Side-chain changes in a minibinder for a Cardiobacterium DUF4878 protein

The target was a DUF4878 domain-containing protein from Cardiobacterium, possibly a single domain of it. Its site combined helices, strands and the chain's end, mixing nonpolar and polar side chains. All structures and binding effects here were predicted by computation, not measured.

Target sequence: MKKHLFPLIAALAFPLAHAADSALDAARLFFEAVRDQQGAAAVAQLAIPADQRDAFQKMIDNGDITRIFAEHGGIERFSIDETGVKDTQHQLVRVTVHSKDGNSAPFGDILIIHTDDRGWLVDARSF

Starting binder, the first reference: MSSSSYAIYFLFGKGLVPGKKFSKEELEEVISFLKELAKNEKNPFLKKIYEEKVKILEEYLKQ

Predicted complex (target, then binder):
Amino acid sequence: MKKHLFPLIAALAFPLAHAADSALDAARLFFEAVRDQQGAAAVAQLAIPADQRDAFQKMIDNGDITRIFAEHGGIERFSIDETGVKDTQHQLVRVTVHSKDGNSAPFGDILIIHTDDRGWLVDARSF
Amino acid sequence: MSSSSYAIYFLFGKGLVPGKKFSKEELEEVISFLKELAKNEKNPFLKKIYEEKVKILEEYLKQ
């Protein structure tokens, strides 16, 4: 039995599982963490300079972002739409905030980047 | 476009105080900052984002 064929096939299958959906999943996980005031979870999905990480995490934990939407009853959900503007390491997505009172407002276009060591992350520079 | 959307942009990009309503002068300072970022930005994806933000804020101020 030739063992070298099976490892090659298995190795090729794993990278494909993260390609397109991973960028959208990274954005979804980040914005859900923002909605839920889970700063550690949000920063885990974020490409941000190390000296800004703790302050950003505390801002989310303290409700500084979600409080902006208090006049609309709070954030219900984010919708994330593909823009088609992308390459192998970058993807622009369009994010809309949907508040509990039915209000919708653009959050804006956000850059998702592929990194060598952490996969797809939201790029804080695009905020 | 709601004022909440502009406040969100400031929170993530400039470190401004959350929930503060910004004067026309403060928004003009943000526009100037974004123009400088766009001018110097080598990443075309980020450059496009900064330029779009400038357009949105300039349209808002014209009203």

The first mutant was F12V+L46D. Binder Phe12 had grazed target Phe127, and Leu46 had rested against target Leu111, Arg125 and Ser126. With these changes, predicted affinity fell sharply. No reliable pose emerged, perhaps because aspartate put a charge against nonpolar Leu111.

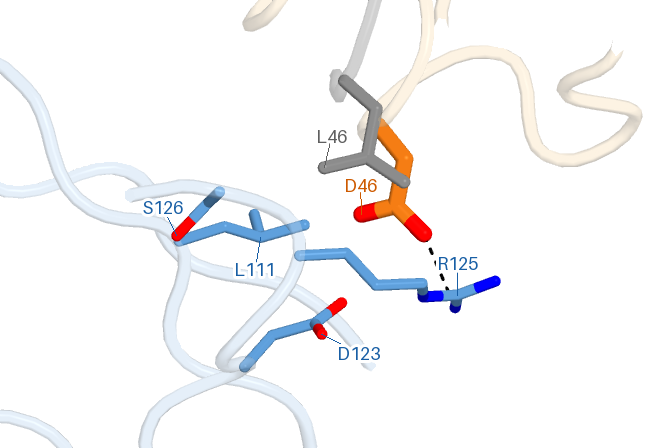
L46D near target Leu111, Arg125 and Ser126, with the old side chain gray, the new one orange and target residues blue. These views use one predicted model apiece and draw its polar contacts as dashes; the text follows the consensus of the predictions, so the two can differ.

I8P+L46W replaced the same leucine and binder Ile8, which had touched target Ile68, Phe69 and Phe107. The binder was predicted to be far looser than the reference. Its placement was uncertain: proline may have disrupted the first helix, or tryptophan may have been too bulky.

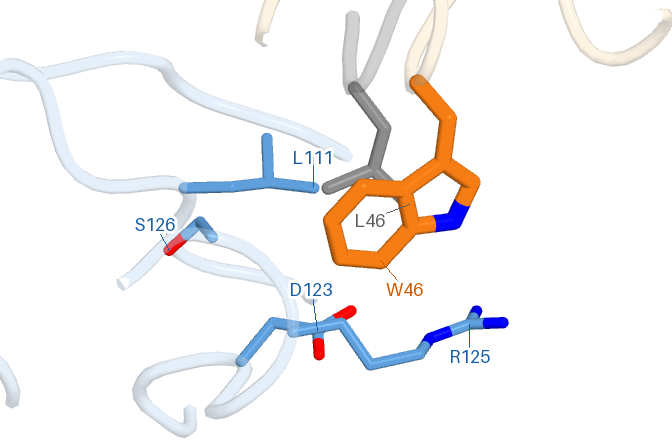
L46W near target Leu111, Arg125 and Ser126.

I8K+Y9L+F45Y changed binder Ile8 again, with Tyr9, which had brushed target Phe107 and Phe127, and Phe45, which had covered target Val85, Lys86, Asp87, His90, Leu92 and Leu111. The mutant was expected to associate less readily. In a shifted pose, Tyr45 hydrogen-bonded to target Asp87 but left Lys86 and Leu92, Leu9 met target Phe127, and Lys8 found no lasting partner. Lost nonpolar contact possibly outweighed the gains.

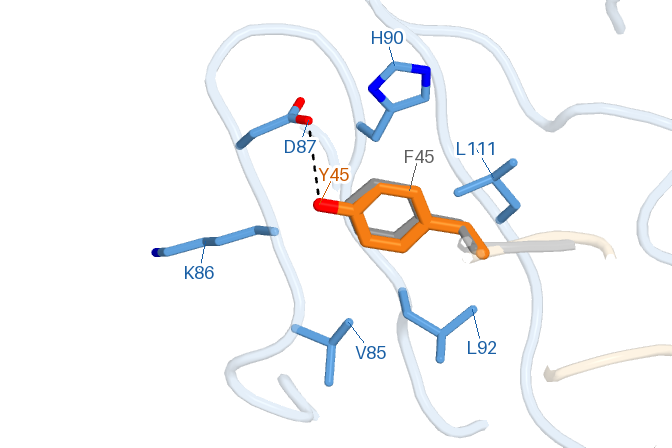
F45Y among target Val85, Asp87, His90 and Leu111.

Y9L+F45Y repeated those changes with binder Ile8 intact. This pair also worsened predicted binding, so the lysine had not been necessary for a decline. The pose moved, Tyr45 made no bond to target Asp87, and binder Ile49 lost target Leu111, suggesting a poorer seat for the third helix.

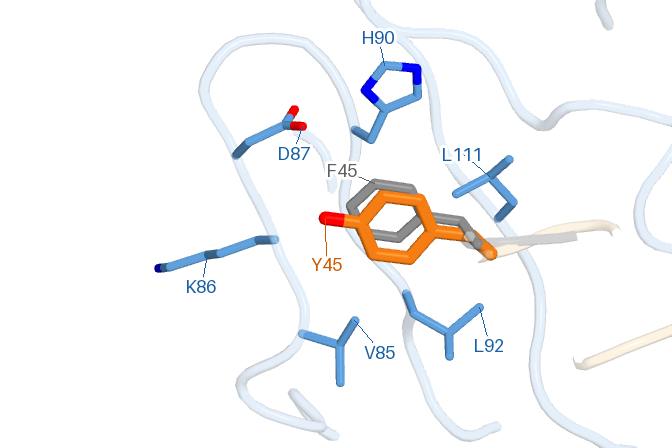
F45Y with target Val85, Asp87, His90 and Leu111.

M1P+K14A+F45Y paired the tyrosine with changes at binder Met1, which had skimmed target Pro106, and Lys14, which had lacked stable contacts. Carrying these, the binder was predicted to attach far more firmly, and became the reference. In a new pose, Ala14 nestled against target Ile65 and Phe107, Tyr45 kept the phenylalanine's contacts and bonded to target Asp87, and binder Tyr6 reached target Ile48, Pro49 and Gln52. Pro1 stayed free. A small, uncharged residue at 14 plausibly let the helix settle closer, though no change was tested alone.

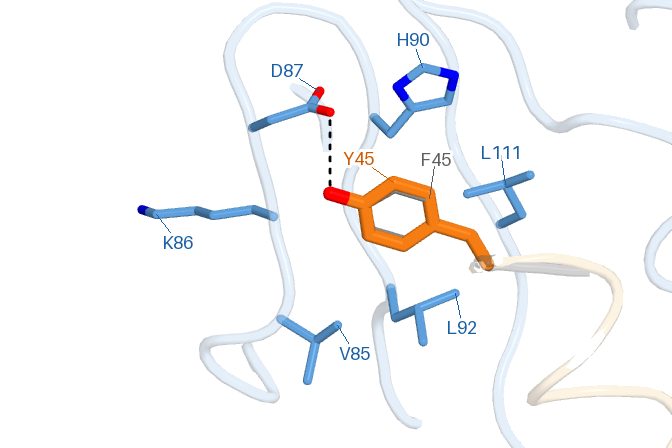
F45Y beside target Lys86, Asp87, His90 and Leu92.

A7E+K53E replaced binder Ala7, which had sat against target Phe56 and Met59, and Lys53, which had hydrogen-bonded to the backbone of target Ser126 and Phe127. Modelled affinity dropped steeply. No dependable pose remained; glutamate probably suited neither the tight nonpolar spot nor a role donating hydrogen bonds.

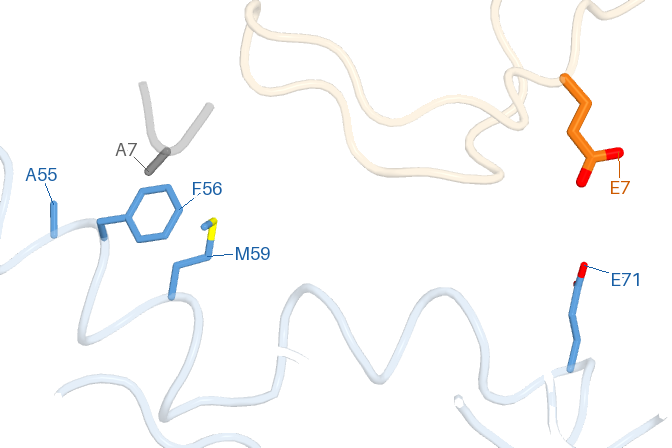
A7E near target Phe56 and Met59, with the mutant laid onto the earlier pose.

F10M+Y50T altered binder Phe10, which had filled a pocket of target Phe30, Phe31, Val34, Phe56, Met59, Ile65, Phe107 and Phe127, and Tyr50, which had bonded to the backbone of target Arg125. The prediction was a looser binder. The pose shifted, and neither new residue held contact. Methionine presumably filled the aromatic pocket poorly, and threonine lacked tyrosine's reach.

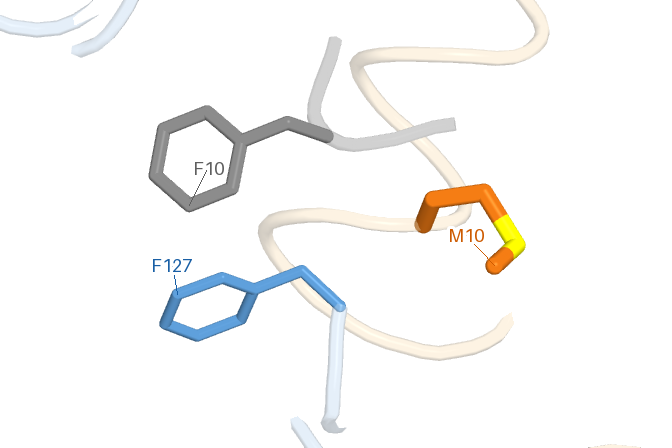
F10M near target Phe127, with the old binder laid onto the new pose.

S4V+N43G+K48E changed binder Ser4, lightly touching target Gln52; Asn43, just reaching target His90 and Arg125; and Lys48, lying against target Leu92. Predicted association was much weaker. None of the replacements engaged, and the altered pose brought binder Glu52 near target Asp109. Repulsion may have contributed, but the contacts did not explain the rearrangement.

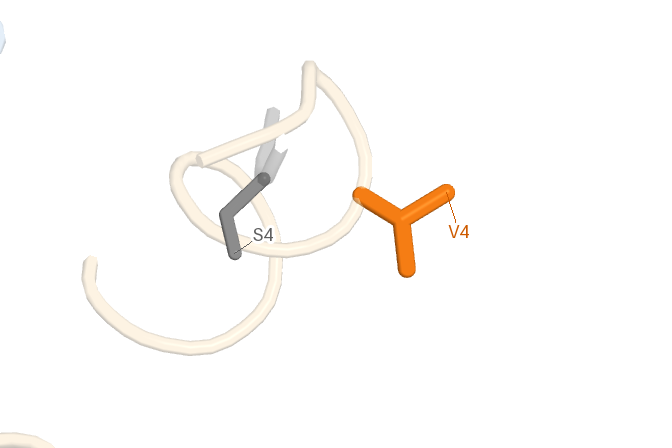
S4V, with the old binder laid onto the new pose and no target residue close enough to draw.

F10L+P18F changed the pocket phenylalanine and binder Pro18, which had leaned on target Ile68. Together they worsened computed binding. Phe18 gained a broad patch including target Phe69, His72 and Val97, but Leu10 lost target Phe30, Phe31, Val34 and Met59. The added contact apparently could not offset an underfilled pocket.

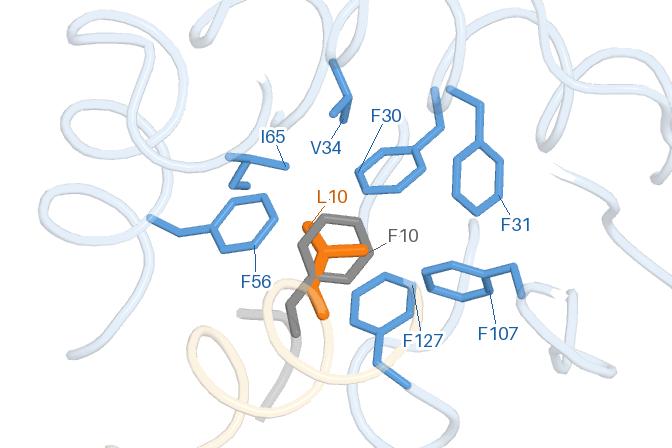
F10L among target Phe30, Phe31, Phe56 and Phe107.

P18G+L34Y replaced that proline and binder Leu34, which had made no persistent target contact. The mutant was predicted to hold much more firmly and became the reference. Tyr34 hydrogen-bonded to the backbone of target Phe127, Gly18 only brushed the target around Ile68, and binder Val17 gained target Ala105 and Pro106. The hydroxyl's reach, a more flexible helix end, or both may have helped.

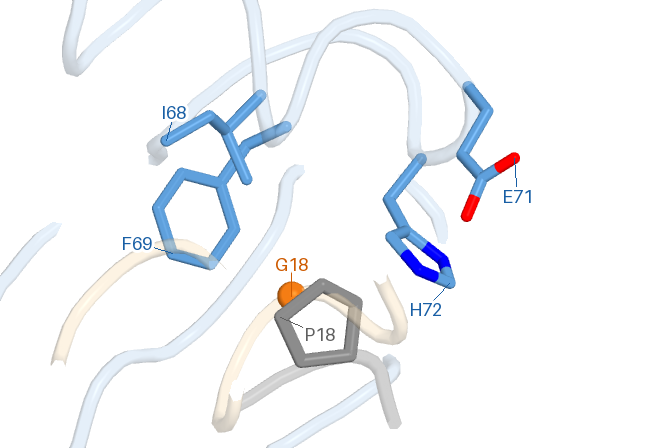
P18G near target Ile68, Phe69, Glu71 and His72.

L46E+K53L changed binder Leu46, still against target Leu111, Arg125 and Ser126, and Lys53, which had touched target Phe127 and bonded to its backbone. Predicted affinity fell a long way. No trustworthy pose emerged, plausibly because a nonpolar contact became charged while a hydrogen-bond donor disappeared.

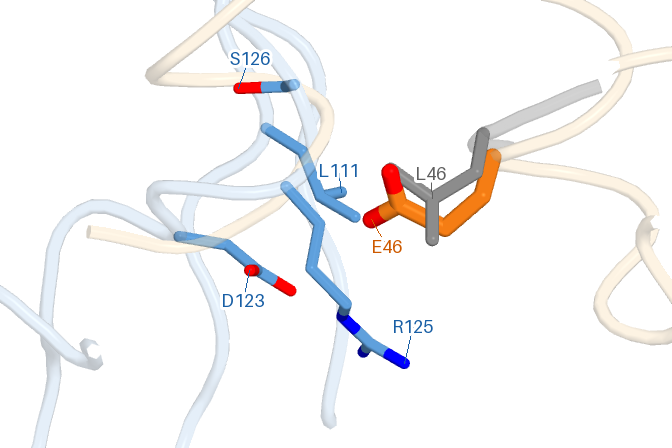
L46E near target Leu111 and Arg125, with the mutant laid onto the earlier pose.

L46K+K48R replaced the same leucine and binder Lys48, the neighbor of target Leu92. The model indicated a far looser binder. Lys46 kept target Leu111 and formed a salt bridge with Asp123 but lost Arg125 and Ser126, while Arg48 only skimmed target Val85 and Leu92. An exposed charge pair seemed a poor substitute for close packing.

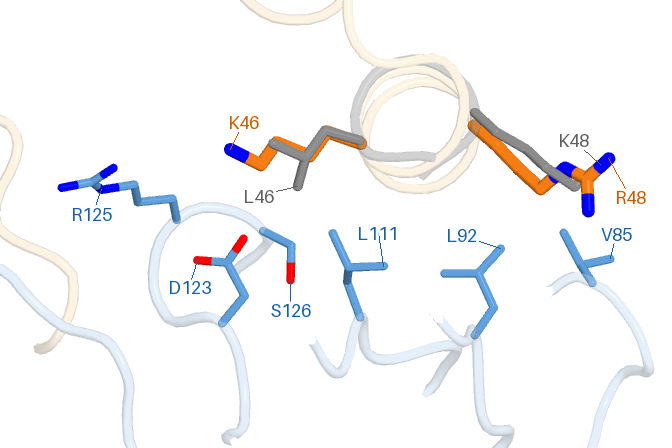
L46K+K48R near target Leu92, Leu111 and Asp123.

Y6F+F10L+K53M changed binder Phe10 and Lys53 alongside Tyr6, which had contacted target Ile48, Pro49, Gln52, Ala124 and Arg125. The mutant was expected to associate far less readily. The binder slid, placing Phe6 in the pocket and leaving Leu10 against target Ile65 and Phe107; Met53 made no hydrogen bond. The pocket seemingly drew in another ring at the expense of surrounding contacts.

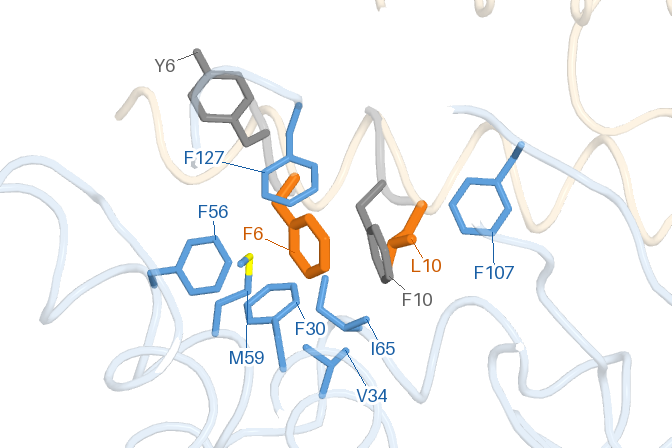
Y6F+F10L near target Phe30, Phe56 and Phe107, with the old binder laid onto the new pose.

F10Y+G15L+Y45F altered binder Phe10 in its pocket, Gly15 at the edge of target Ile68, and Tyr45, bonded to target Asp87. This combination greatly worsened predicted binding. The pose changed, Tyr10 retained only target Phe107, Leu15 found no partner, and Phe45 kept its packing without the hydrogen bond. The nonpolar pocket probably could not accommodate a hydroxyl.

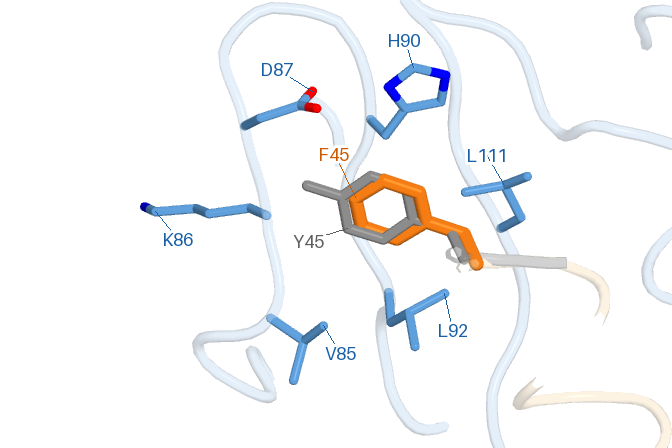
Y45F beside target Asp87, His90 and Leu92.

F10T+Y45L+L46I replaced the binder's pocket ring and its neighboring residues around target Leu111. The binder was predicted to attach much less firmly. In the shifted complex, Thr10 disengaged, Leu45 touched only target Leu92, and Ile46 lost target Ser126. The smaller side chains at 10 and 45 likely could not cover what the rings had.

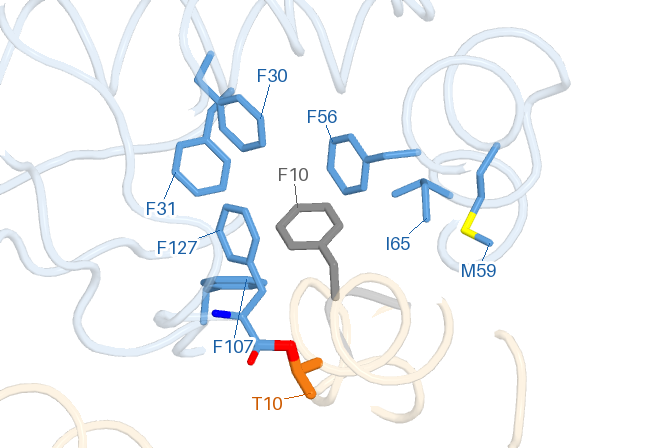
F10T among target Phe30, Phe56, Ile65 and Phe107.

S5A+V17F+I49H changed binder Ser5, backbone-bonded to target Gln52; Val17, against target Phe69, Ala105, Pro106 and Phe107; and Ile49, against target Leu92, Ile110, Leu111 and Ser126. Computed affinity dropped sharply. Ala5 kept its bond, but Phe17 lost target Phe69 and Ala105, and His49 traded its nonpolar partners for contact with target Asp109 and a bond to the Ser126 backbone. Both spots appeared to suit compact, branched side chains.

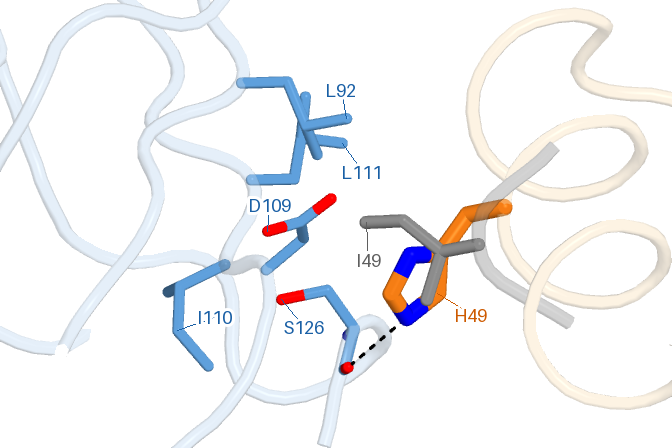
I49H near target Leu92, Ile110, Leu111 and Ser126.

I49N+K53M changed that isoleucine and binder Lys53, the partner of target Phe127. The predicted result was a far looser binder. Asn49 bonded to the backbone of target Asp109 but left Leu92, Ile110 and Leu111, and Met53 lost contact. As with histidine, a polar bond apparently failed to replace nonpolar burial.

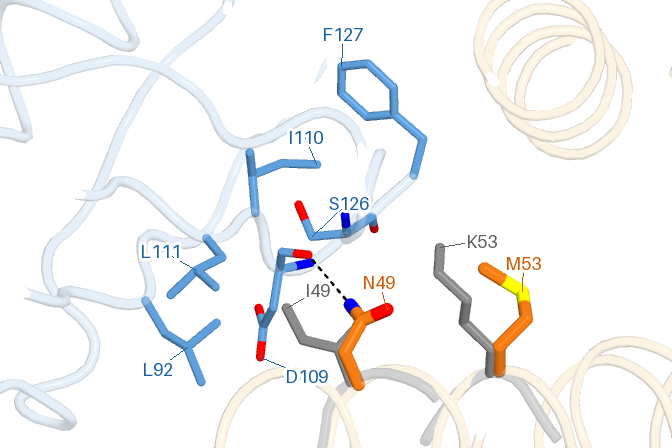
I49N+K53M near target Asp109, Leu111 and Phe127.

The best design carried M1P+K14A+P18G+L34Y+F45Y. It was predicted to bind far better than the start, with a confidently modelled interface.

Final binder: PSSSSYAIYFLFGAGLVGGKKFSKEELEEVISFYKELAKNEKNPYLKKIYEEKVKILEEYLKQ

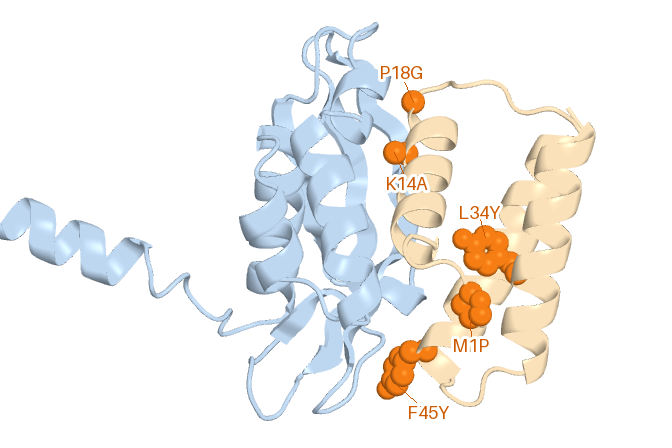
The final complex, with the target pale blue, the binder pale orange and side chains differing from the start as orange spheres.

The predictions favored a first helix with Phe10 in the target's aromatic pocket, small Ala7 and Ala14 flanking it, Tyr6 beside target Pro49, and Val17 near target Pro106. On the third helix they favored Tyr45 bonding to target Asp87, with Leu46 and Ile49 against target Leu111. Binder Tyr34, Tyr50 and Lys53 supplied hydrogen bonds to the target's terminal backbone. Because changes came in groups, individual roles remained inferences. The predictions argued against smaller or hydroxyl-bearing residues at binder position 10, charge at 7, charge or bulk at 46, polar residues at 49, and loss of the donor at 53.